Designing a nanobody against bacterial inorganic pyrophosphatase

The target, inorganic pyrophosphatase: MQHAHDNIGEDFMKLDEISIGINAPTDVNVLIEIPLGGHSIKYEMDKNSGRLVVDRFISTSMFYPGNYGFIPHTLSDDGDPIDVIIYSADSILPGAVISARPIGVMKMEDDGGMDEKIIAVPSKHITNLYDSVKSYKDIPNAFLQKVEHFFKSYKDLDSGKWSKLDGWEGIDVAHKLIESAINRYTK

The starting nanobody, numbered sequentially along its chain: QVQLVESGGGLVQAGGSLRLSCAASGRTDSLYAMGWFRQAQGKEREFVATIRWSNDFTYYTNSVKGRFTISRDDATNTVYLQMNSLKPEDTAIYYCAASRSPRGSGRRFKEYVNYWGQGTQVTVSS

The two are predicted to dock like this:
Amino acid sequence: MQHAHDNIGEDFMKLDEISIGINAPTDVNVLIEIPLGGHSIKYEMDKNSGRLVVDRFISTSMFYPGNYGFIPHTLSDDGDPIDVIIYSADSILPGAVISARPIGVMKMEDDGGMDEKIIAVPSKHITNLYDSVKSYKDIPNAFLQKVEHFFKSYKDLDSGKWSKLDGWEGIDVAHKLIESAINRYTK
Amino acid sequence: QVQLVESGGGLVQAGGSLRLSCAASGRTDSLYAMGWFRQAQGKEREFVATIRWSNDFTYYTNSVKGRFTISRDDATNTVYLQMNSLKPEDTAIYYCAASRSPRGSGRRFKEYVNYWGQGTQVTVSS
Repeated sequence: MQHAHDNIGEDFMKLDEISIGINAPTDVNVLIEIPLGGHSIKYEMDKNSGRLVVDRFISTSMFYPGNYGFIPHTLSDDGDPIDVIIYSADSILPGAVISARPIGVMKMEDDGGMDEKIIAVPSKHITNLYDSVKSYKDIPNAFLQKVEHFFKSYKDLDSGKWSKLDGWEGIDVAHKLIESAINRYTK
Repeated sequence: QVQLVESGGGLVQAGGSLRLSCAASGRTDSLYAMGWFRQAQGKEREFVATIRWSNDFTYYTNSVKGRFTISRDDATNTVYLQMNSLKPEDTAIYYCAASRSPRGSGRRFKEYVNYWGQGTQVTVSS
């Protein structure tokens, strides 16, 4: 006889149960926190229930230029998980998990130090629309410019906060960052 | 909800040591990280150190590296700050802090604190 546990609190997977993906670092799962075009709201995923809670509102009127989240089971050397921006025409529900293929990394500095953002596209099994994209250089400059502008500017109204773009790196650097973060998390 | 209770503050001579403790109670299984802040008189509260709840990852502000060590005891849900080679500039109220965010276990800890302790005074005399 099946236990009633199957029906209790089962709408969302717990964060620790979300795998890193089927072929890291070349195909990884990304937990979406802020959808494309979303308001600047910082969500927090409750570790045990998997539900999203509003952490705070960010002092900017700007909207996110892509679907924004992180790779589960990663730990960068500054203690954060690896950040990812998904290049996609569609907005993805916060809390959703999407398989993605890294295509590059944007390097930034901010008031807290160095900050890297992986740029990725949905994996081939999700859609074939991005099959011709081999690197960040293959996506429209307009998207890259929106991403650069957003992350340089989104803290402008916050007292004492700032962001500076350091440049872009390719897939090999993105993979090395992800691999290092996997090793640090599992250690 | 999580409650944090600090202890171990006091008066110590420069070059001396103190060990701060922070006992966490309540829904501690919701935590990703715990850490310490300090606030000197007339100054803003500043980050000191953080430790990830599930592993050995620690992160320190530069001024305390090599002198302070953060650690935890899972059995008692307690985090410690061992402070060695204390200097007069370490004088401050030390606050325990905790975060429920996976983004709160490193340099961005200050942005993701959900719970604060009451603080404990550390005074380092010359």

None of these binders has been made or tested, and all structures and binding effects are computed.

Step 1. F57L, in the binder's CDR2, is predicted to weaken binding. F57 rests against the target's L75, G79 and R184, and with leucine the complex cannot be modelled reliably. Leucine is also hydrophobic, but it probably covers this patch less well than a broad, flat ring.

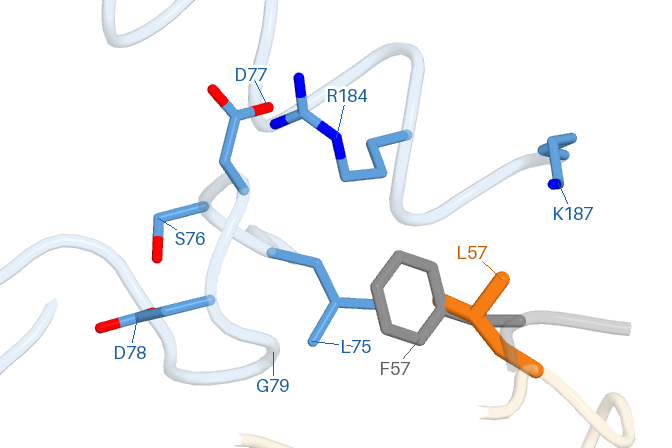
F57L near target L75, G79 and R184, with the old side chain gray, the new one orange and target residues blue. Throughout, dashed lines are the polar contacts of just the one model drawn; the text goes by what most predictions agree on, which may be fewer bonds.

Step 2. Together, S30F in CDR1 and R108E in CDR3 are predicted to weaken binding. S30 only grazes target K47 and N48, whereas R108 forms salt bridges with target D80, D110 and D115. The variant's placement is uncertain. Repulsion between glutamate and those aspartates is a plausible cause, though the bulky phenylalanine may contribute.

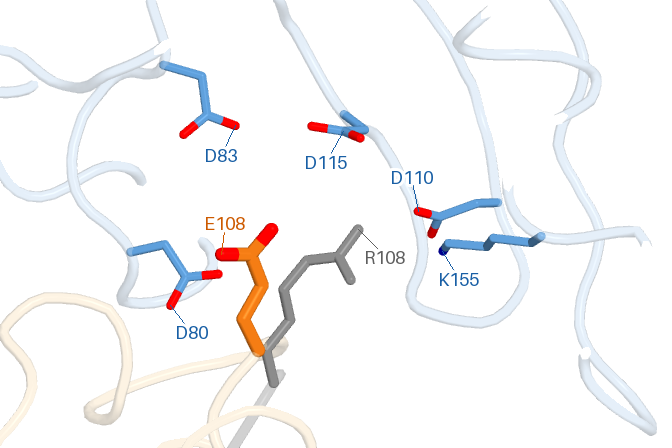
R108E with target D80, D110 and D115.

Step 3. Pairing N55D in CDR2 with K110H in CDR3 is predicted to weaken binding greatly. N55 lies at the fringe of target L75, R184 and Y185, K110 has no lasting contact, and no dependable model of the new complex emerges. These sparse contacts do not explain the loss, although both mutations make the binder more negative against an acidic site.

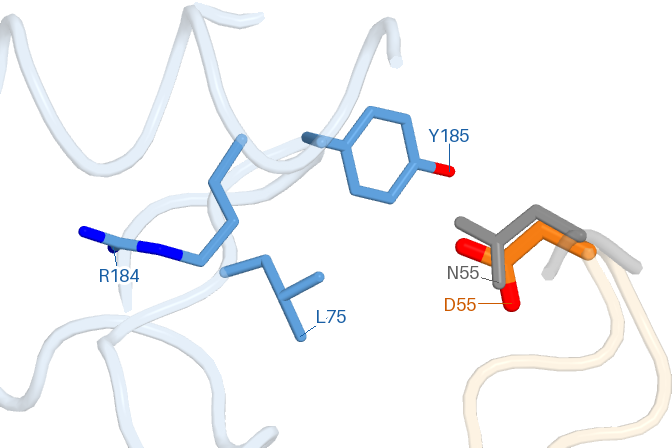
N55D beside target L75, R184 and Y185.

Step 4. Y32W in CDR1 and S101K in CDR3 bring a large drop in predicted binding. Y32 packs against target L15 and K47, while S101 sits against target E44 and hydrogen-bonds to it through the backbone. The variant finds no clear binding position. Both replacements are larger, so either could crowd the interface, even though lysine complements the charge of E44.

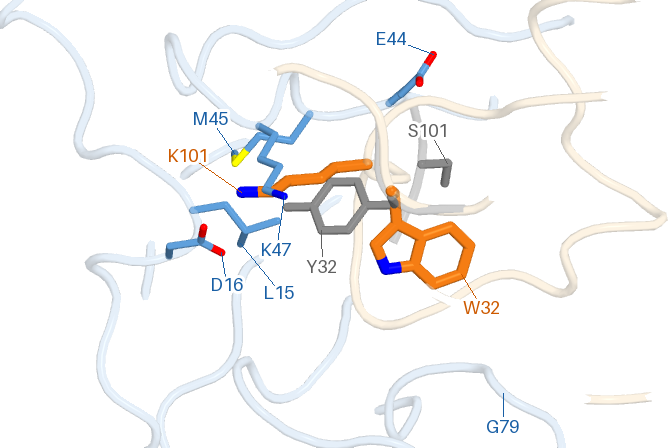
Y32W and S101K, laid onto the earlier design's pose, near target L15, E44 and K47.

Step 5. The CDR3 mutation Y112D is predicted to weaken binding. The tyrosine only brushes target K42, D55 and R56, yet the aspartate variant cannot be placed with confidence. The ring may support the shape of the loop, which a short, charged side chain would do poorly.

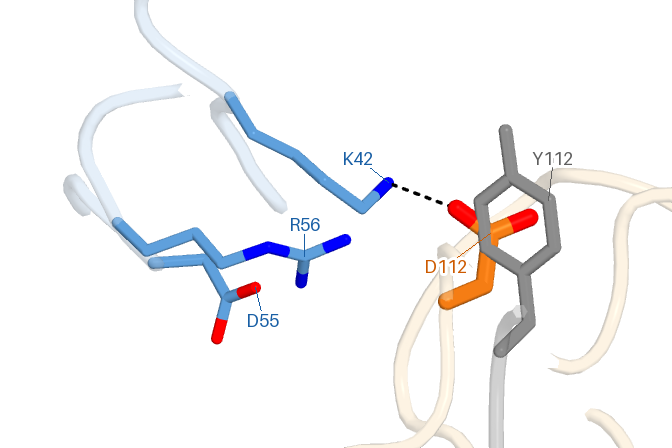
Y112D near target K42, D55 and R56.

Step 6. Predicted binding is essentially unchanged by Y59F in CDR2. Both rings lie against target D78, suggesting that the hydroxyl adds little here. With no gain, the running best keeps its tyrosine.

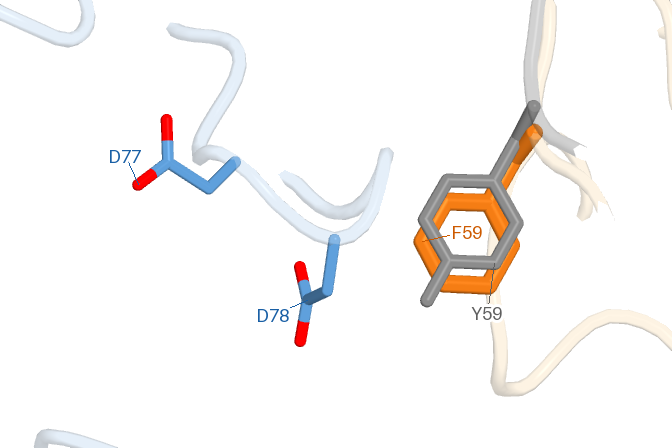
Y59F beside target D77 and D78.

Step 7. R103N and Y112A, both in CDR3, are predicted to weaken binding sharply. R103 packs against target F70 and P81 and forms salt bridges with target E33 and D83, a role for which asparagine lacks both length and charge. The variant's pose is unresolved. Alanine also removes the Y112 ring, as aspartate did in step 5, so the loss cannot be assigned to R103N alone.

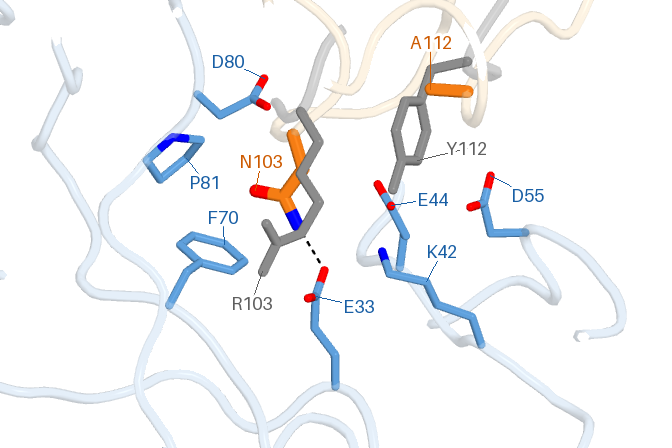
R103N and Y112A among target E33, K42, D55, F70 and P81.

Step 8. Y32D, in CDR1, weakens predicted binding. Aspartate might seem a suitable partner for target K47, but the modelling yields no trustworthy complex. The tyrosine's packing against K47 and target L15 is probably worth more than a possible charge pair.

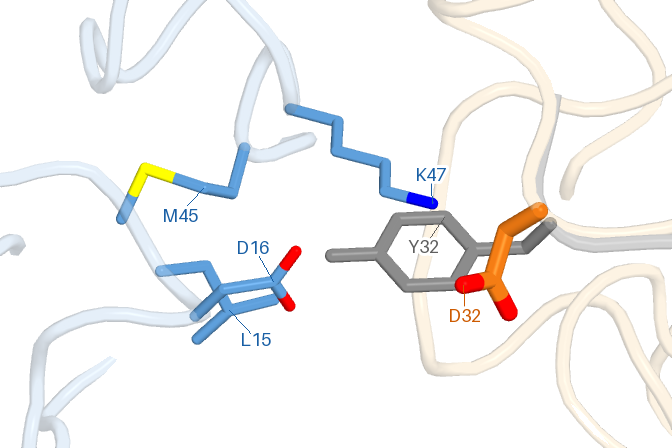
Y32D with target L15, D16, M45 and K47.

Step 9. With R100G in CDR3, binding is predicted to weaken. The arginine's salt bridge to target E44 disappears, and glycine scarcely reaches E44 or K47. Elsewhere, binder L31 loses its backbone hydrogen bond to K47, and binder K110 approaches the like-charged target K161. A new salt bridge from binder R108 to target D83 apparently does not compensate.

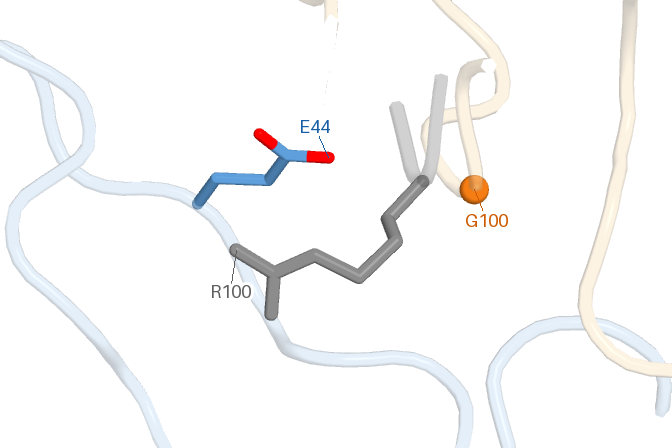
R100G beside target E44.

Step 10. D29N, in CDR1, is predicted to leave binding about the same. Asparagine keeps the aspartate's backbone and side-chain hydrogen bonds to target N48, so the charge seems unnecessary. The starting design remains the running best.

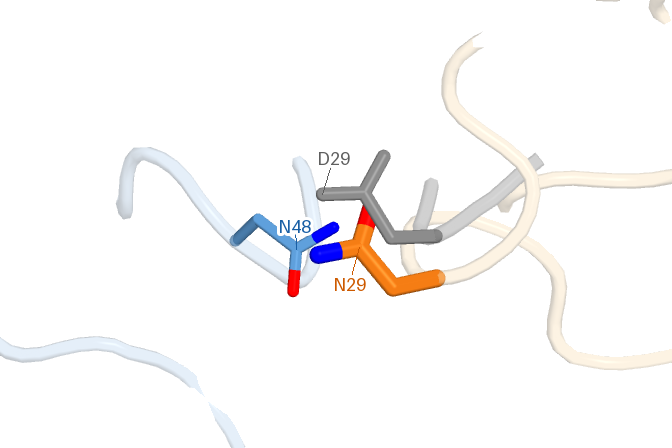
D29N beside target N48.

Step 11. A large weakening of binding is predicted for G106Q in CDR3. G106 makes only glancing contact with target D78 and G79, and the glutamine variant has no well-defined position on the target. Glycine takes little room and permits unusual backbone angles, which may help its neighbors, binder S105 and R107, reach their partners.

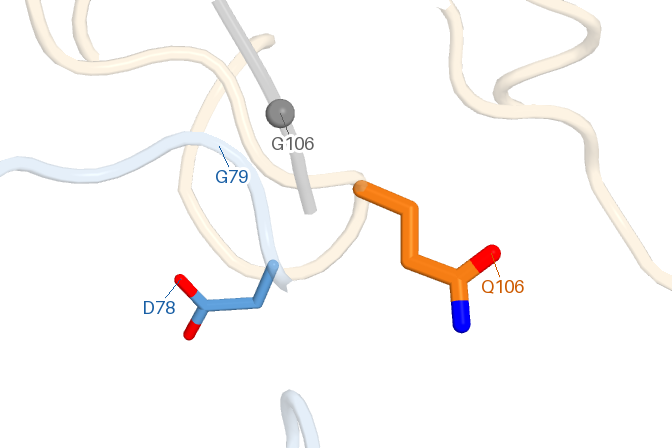
G106Q, laid onto the earlier design's pose, near target D78 and G79.

Step 12. S99N, in CDR3, is predicted to strengthen binding. Neither serine nor asparagine keeps in contact with the target, so the effect is probably indirect, through loop shape. Binder Y32 gains a hydrogen bond to target D16, and the backbone of binder G104 gains one to target D80. Binder S105 now bonds to the backbone of target G79 through its own backbone, while binder R108 packs less against D80. This variant becomes the running best.

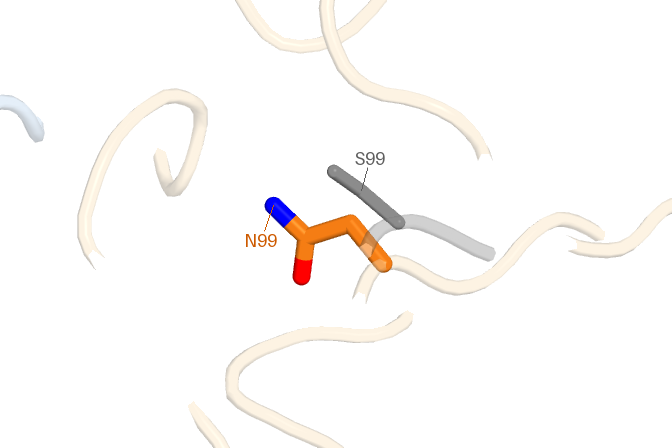
S99N, with no target residue close enough to be drawn.

Step 13. N114K, in CDR3, strengthens predicted binding. Asparagine hydrogen-bonds to target E44, whereas lysine lies along E44 and forms salt bridges with both it and target D55. A long, positive side chain appears well suited to this acidic pair. Binder R100 and R107 also gain packing, and binder R103 bonds to the backbone of target G69, although binder Y32 and N55 lose hydrogen bonds to target D16 and R184, respectively. The mutation joins S99N in the running best.

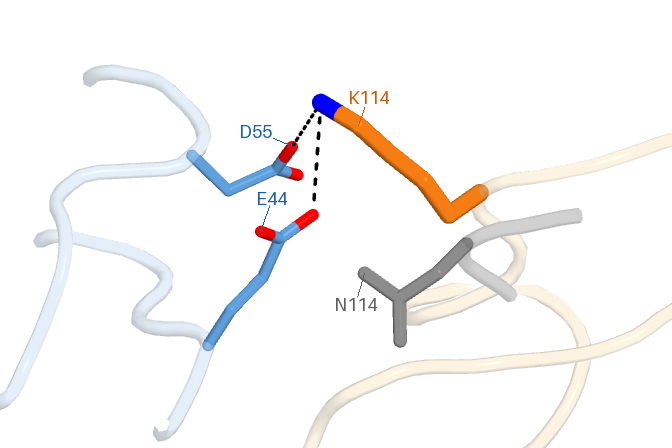
N114K with target E44 and D55.

Step 14. K114D, at the same CDR3 position, is predicted to weaken binding severely. The salt bridges give way to a negative charge close to target E44. Binder R100 stops packing against E44, and binder Y59 loses its hold on target D78 and G112. The order of lysine, then asparagine, then aspartate suggests that charge governs this position, and lysine stays.

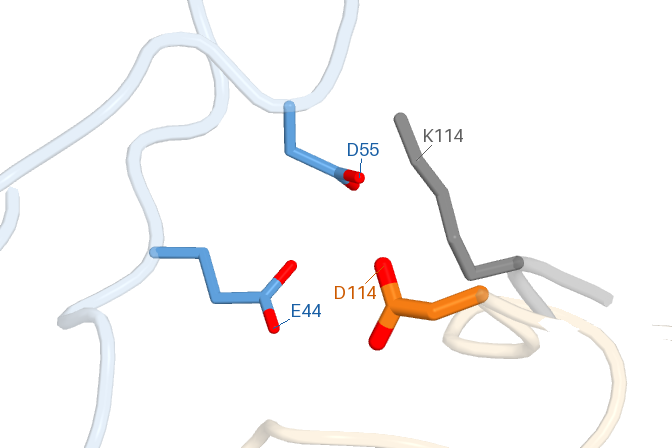
K114D with target E44 and D55.

Step 15. In CDR2, W53V and D56E together are predicted to strengthen binding. Neither original residue has a persistent target contact; valine just reaches target K47, and glutamate still has no partner. Binder R107 loses packing against target D115, and binder R108 comes near the like-charged target K155. These contacts do not account for the gain, and neither mutation can be credited separately. Both enter the running best.

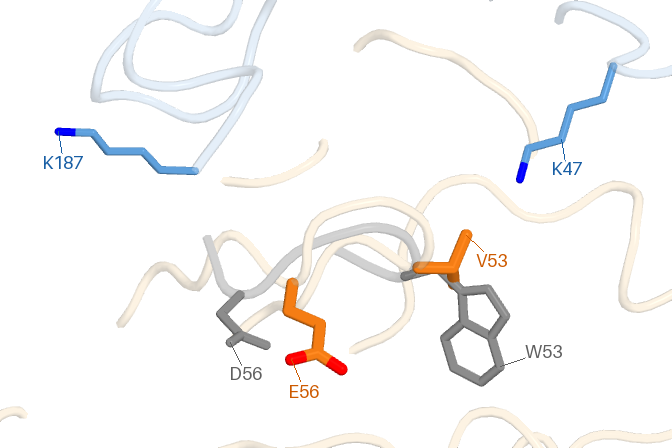
W53V and D56E with target K47 and K187.

Step 16. Y32L, in CDR1, is predicted to weaken binding greatly. In the running best, Y32 packs against target M45 and K47 and hydrogen-bonds to the M45 backbone, but leucine holds no stable contact. Binder L31 also loses its bond to K47, and binder R100 and P102 lose contacts with M45. Considered alongside Y32D, this suggests that the position needs tyrosine's shape and reach, which hydrophobicity alone does not supply.

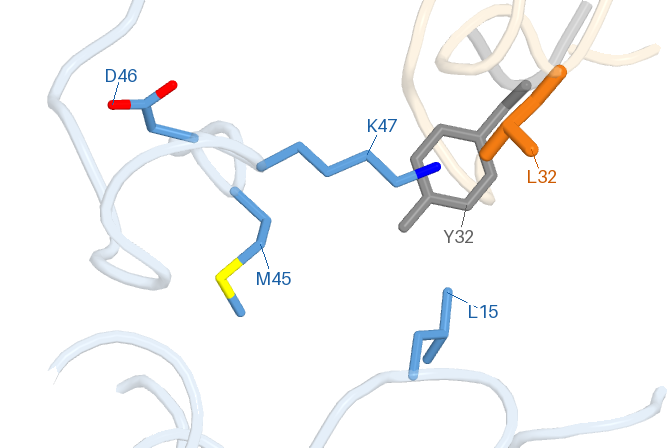
Y32L near target L15, M45, D46 and K47.

Step 17. For R27S, in CDR1, the prediction is weaker binding. Arginine lightly touches target D46, while serine has no steady partner. Binder Y32 gains packing against target L15 but loses its hydrogen bond to the target's M45 backbone. A loose attraction to D46 may help position CDR1, and the arginine is retained.

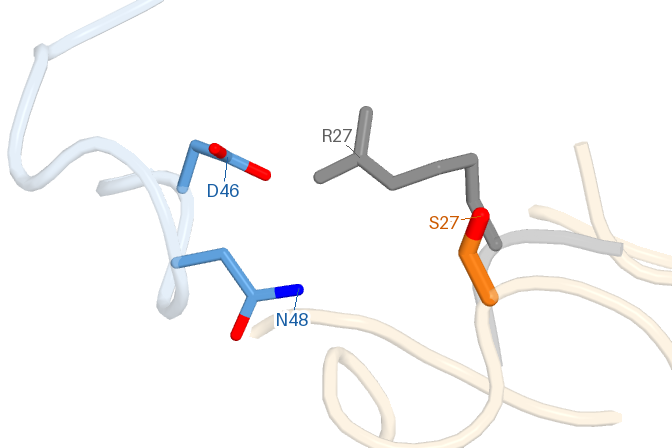
R27S near target D46 and N48.

The best design overall carries W53V, D56E, S99N and N114K. Its interface is modelled with confidence, and it is predicted to bind far more strongly than the starting nanobody.

Its sequence: QVQLVESGGGLVQAGGSLRLSCAASGRTDSLYAMGWFRQAQGKEREFVATIRVSNEFTYYTNSVKGRFTISRDDATNTVYLQMNSLKPEDTAIYYCAANRSPRGSGRRFKEYVKYWGQGTQVTVSS

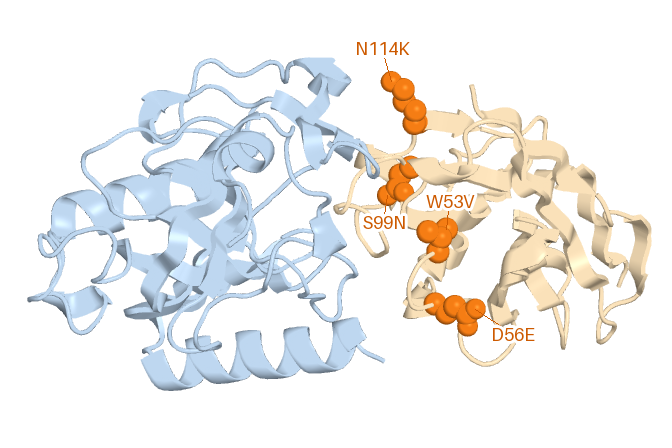
The final complex, with the target pale blue, the binder pale orange and side chains that differ from the start as orange spheres.

Against this target, the predictions favor a CDR3 with long, positive side chains facing the acidic residues. Binder R100 pairs with target E44, and binder K114 with target E44 and D55; both are supported by single mutations. In the model, binder R103 reaches target E33 and D83, binder R107 reaches target D78 and D110, and binder R108 reaches target D80, D110 and D115. The evidence for these is less direct, since R103 and R108 are changed only alongside other residues and R107 is never varied.

Around this charged core, the predictions favor aromatic rings: tyrosine at binder position 32 against target M45 and K47, phenylalanine at 57 against target L75, G79 and R184, and tyrosine at 112 against target K42. Either tyrosine or phenylalanine serves at 59. Residues with little or no contact also matter, with the binder doing better with R27, N99, G106 and the V53 and E56 pair.

The changes to avoid, on these predictions, are a negative charge at binder position 114 and probably 108, loss of the arginine at 27 or 100, smaller nonaromatic residues at 32, 57 or 112, and added bulk at 106.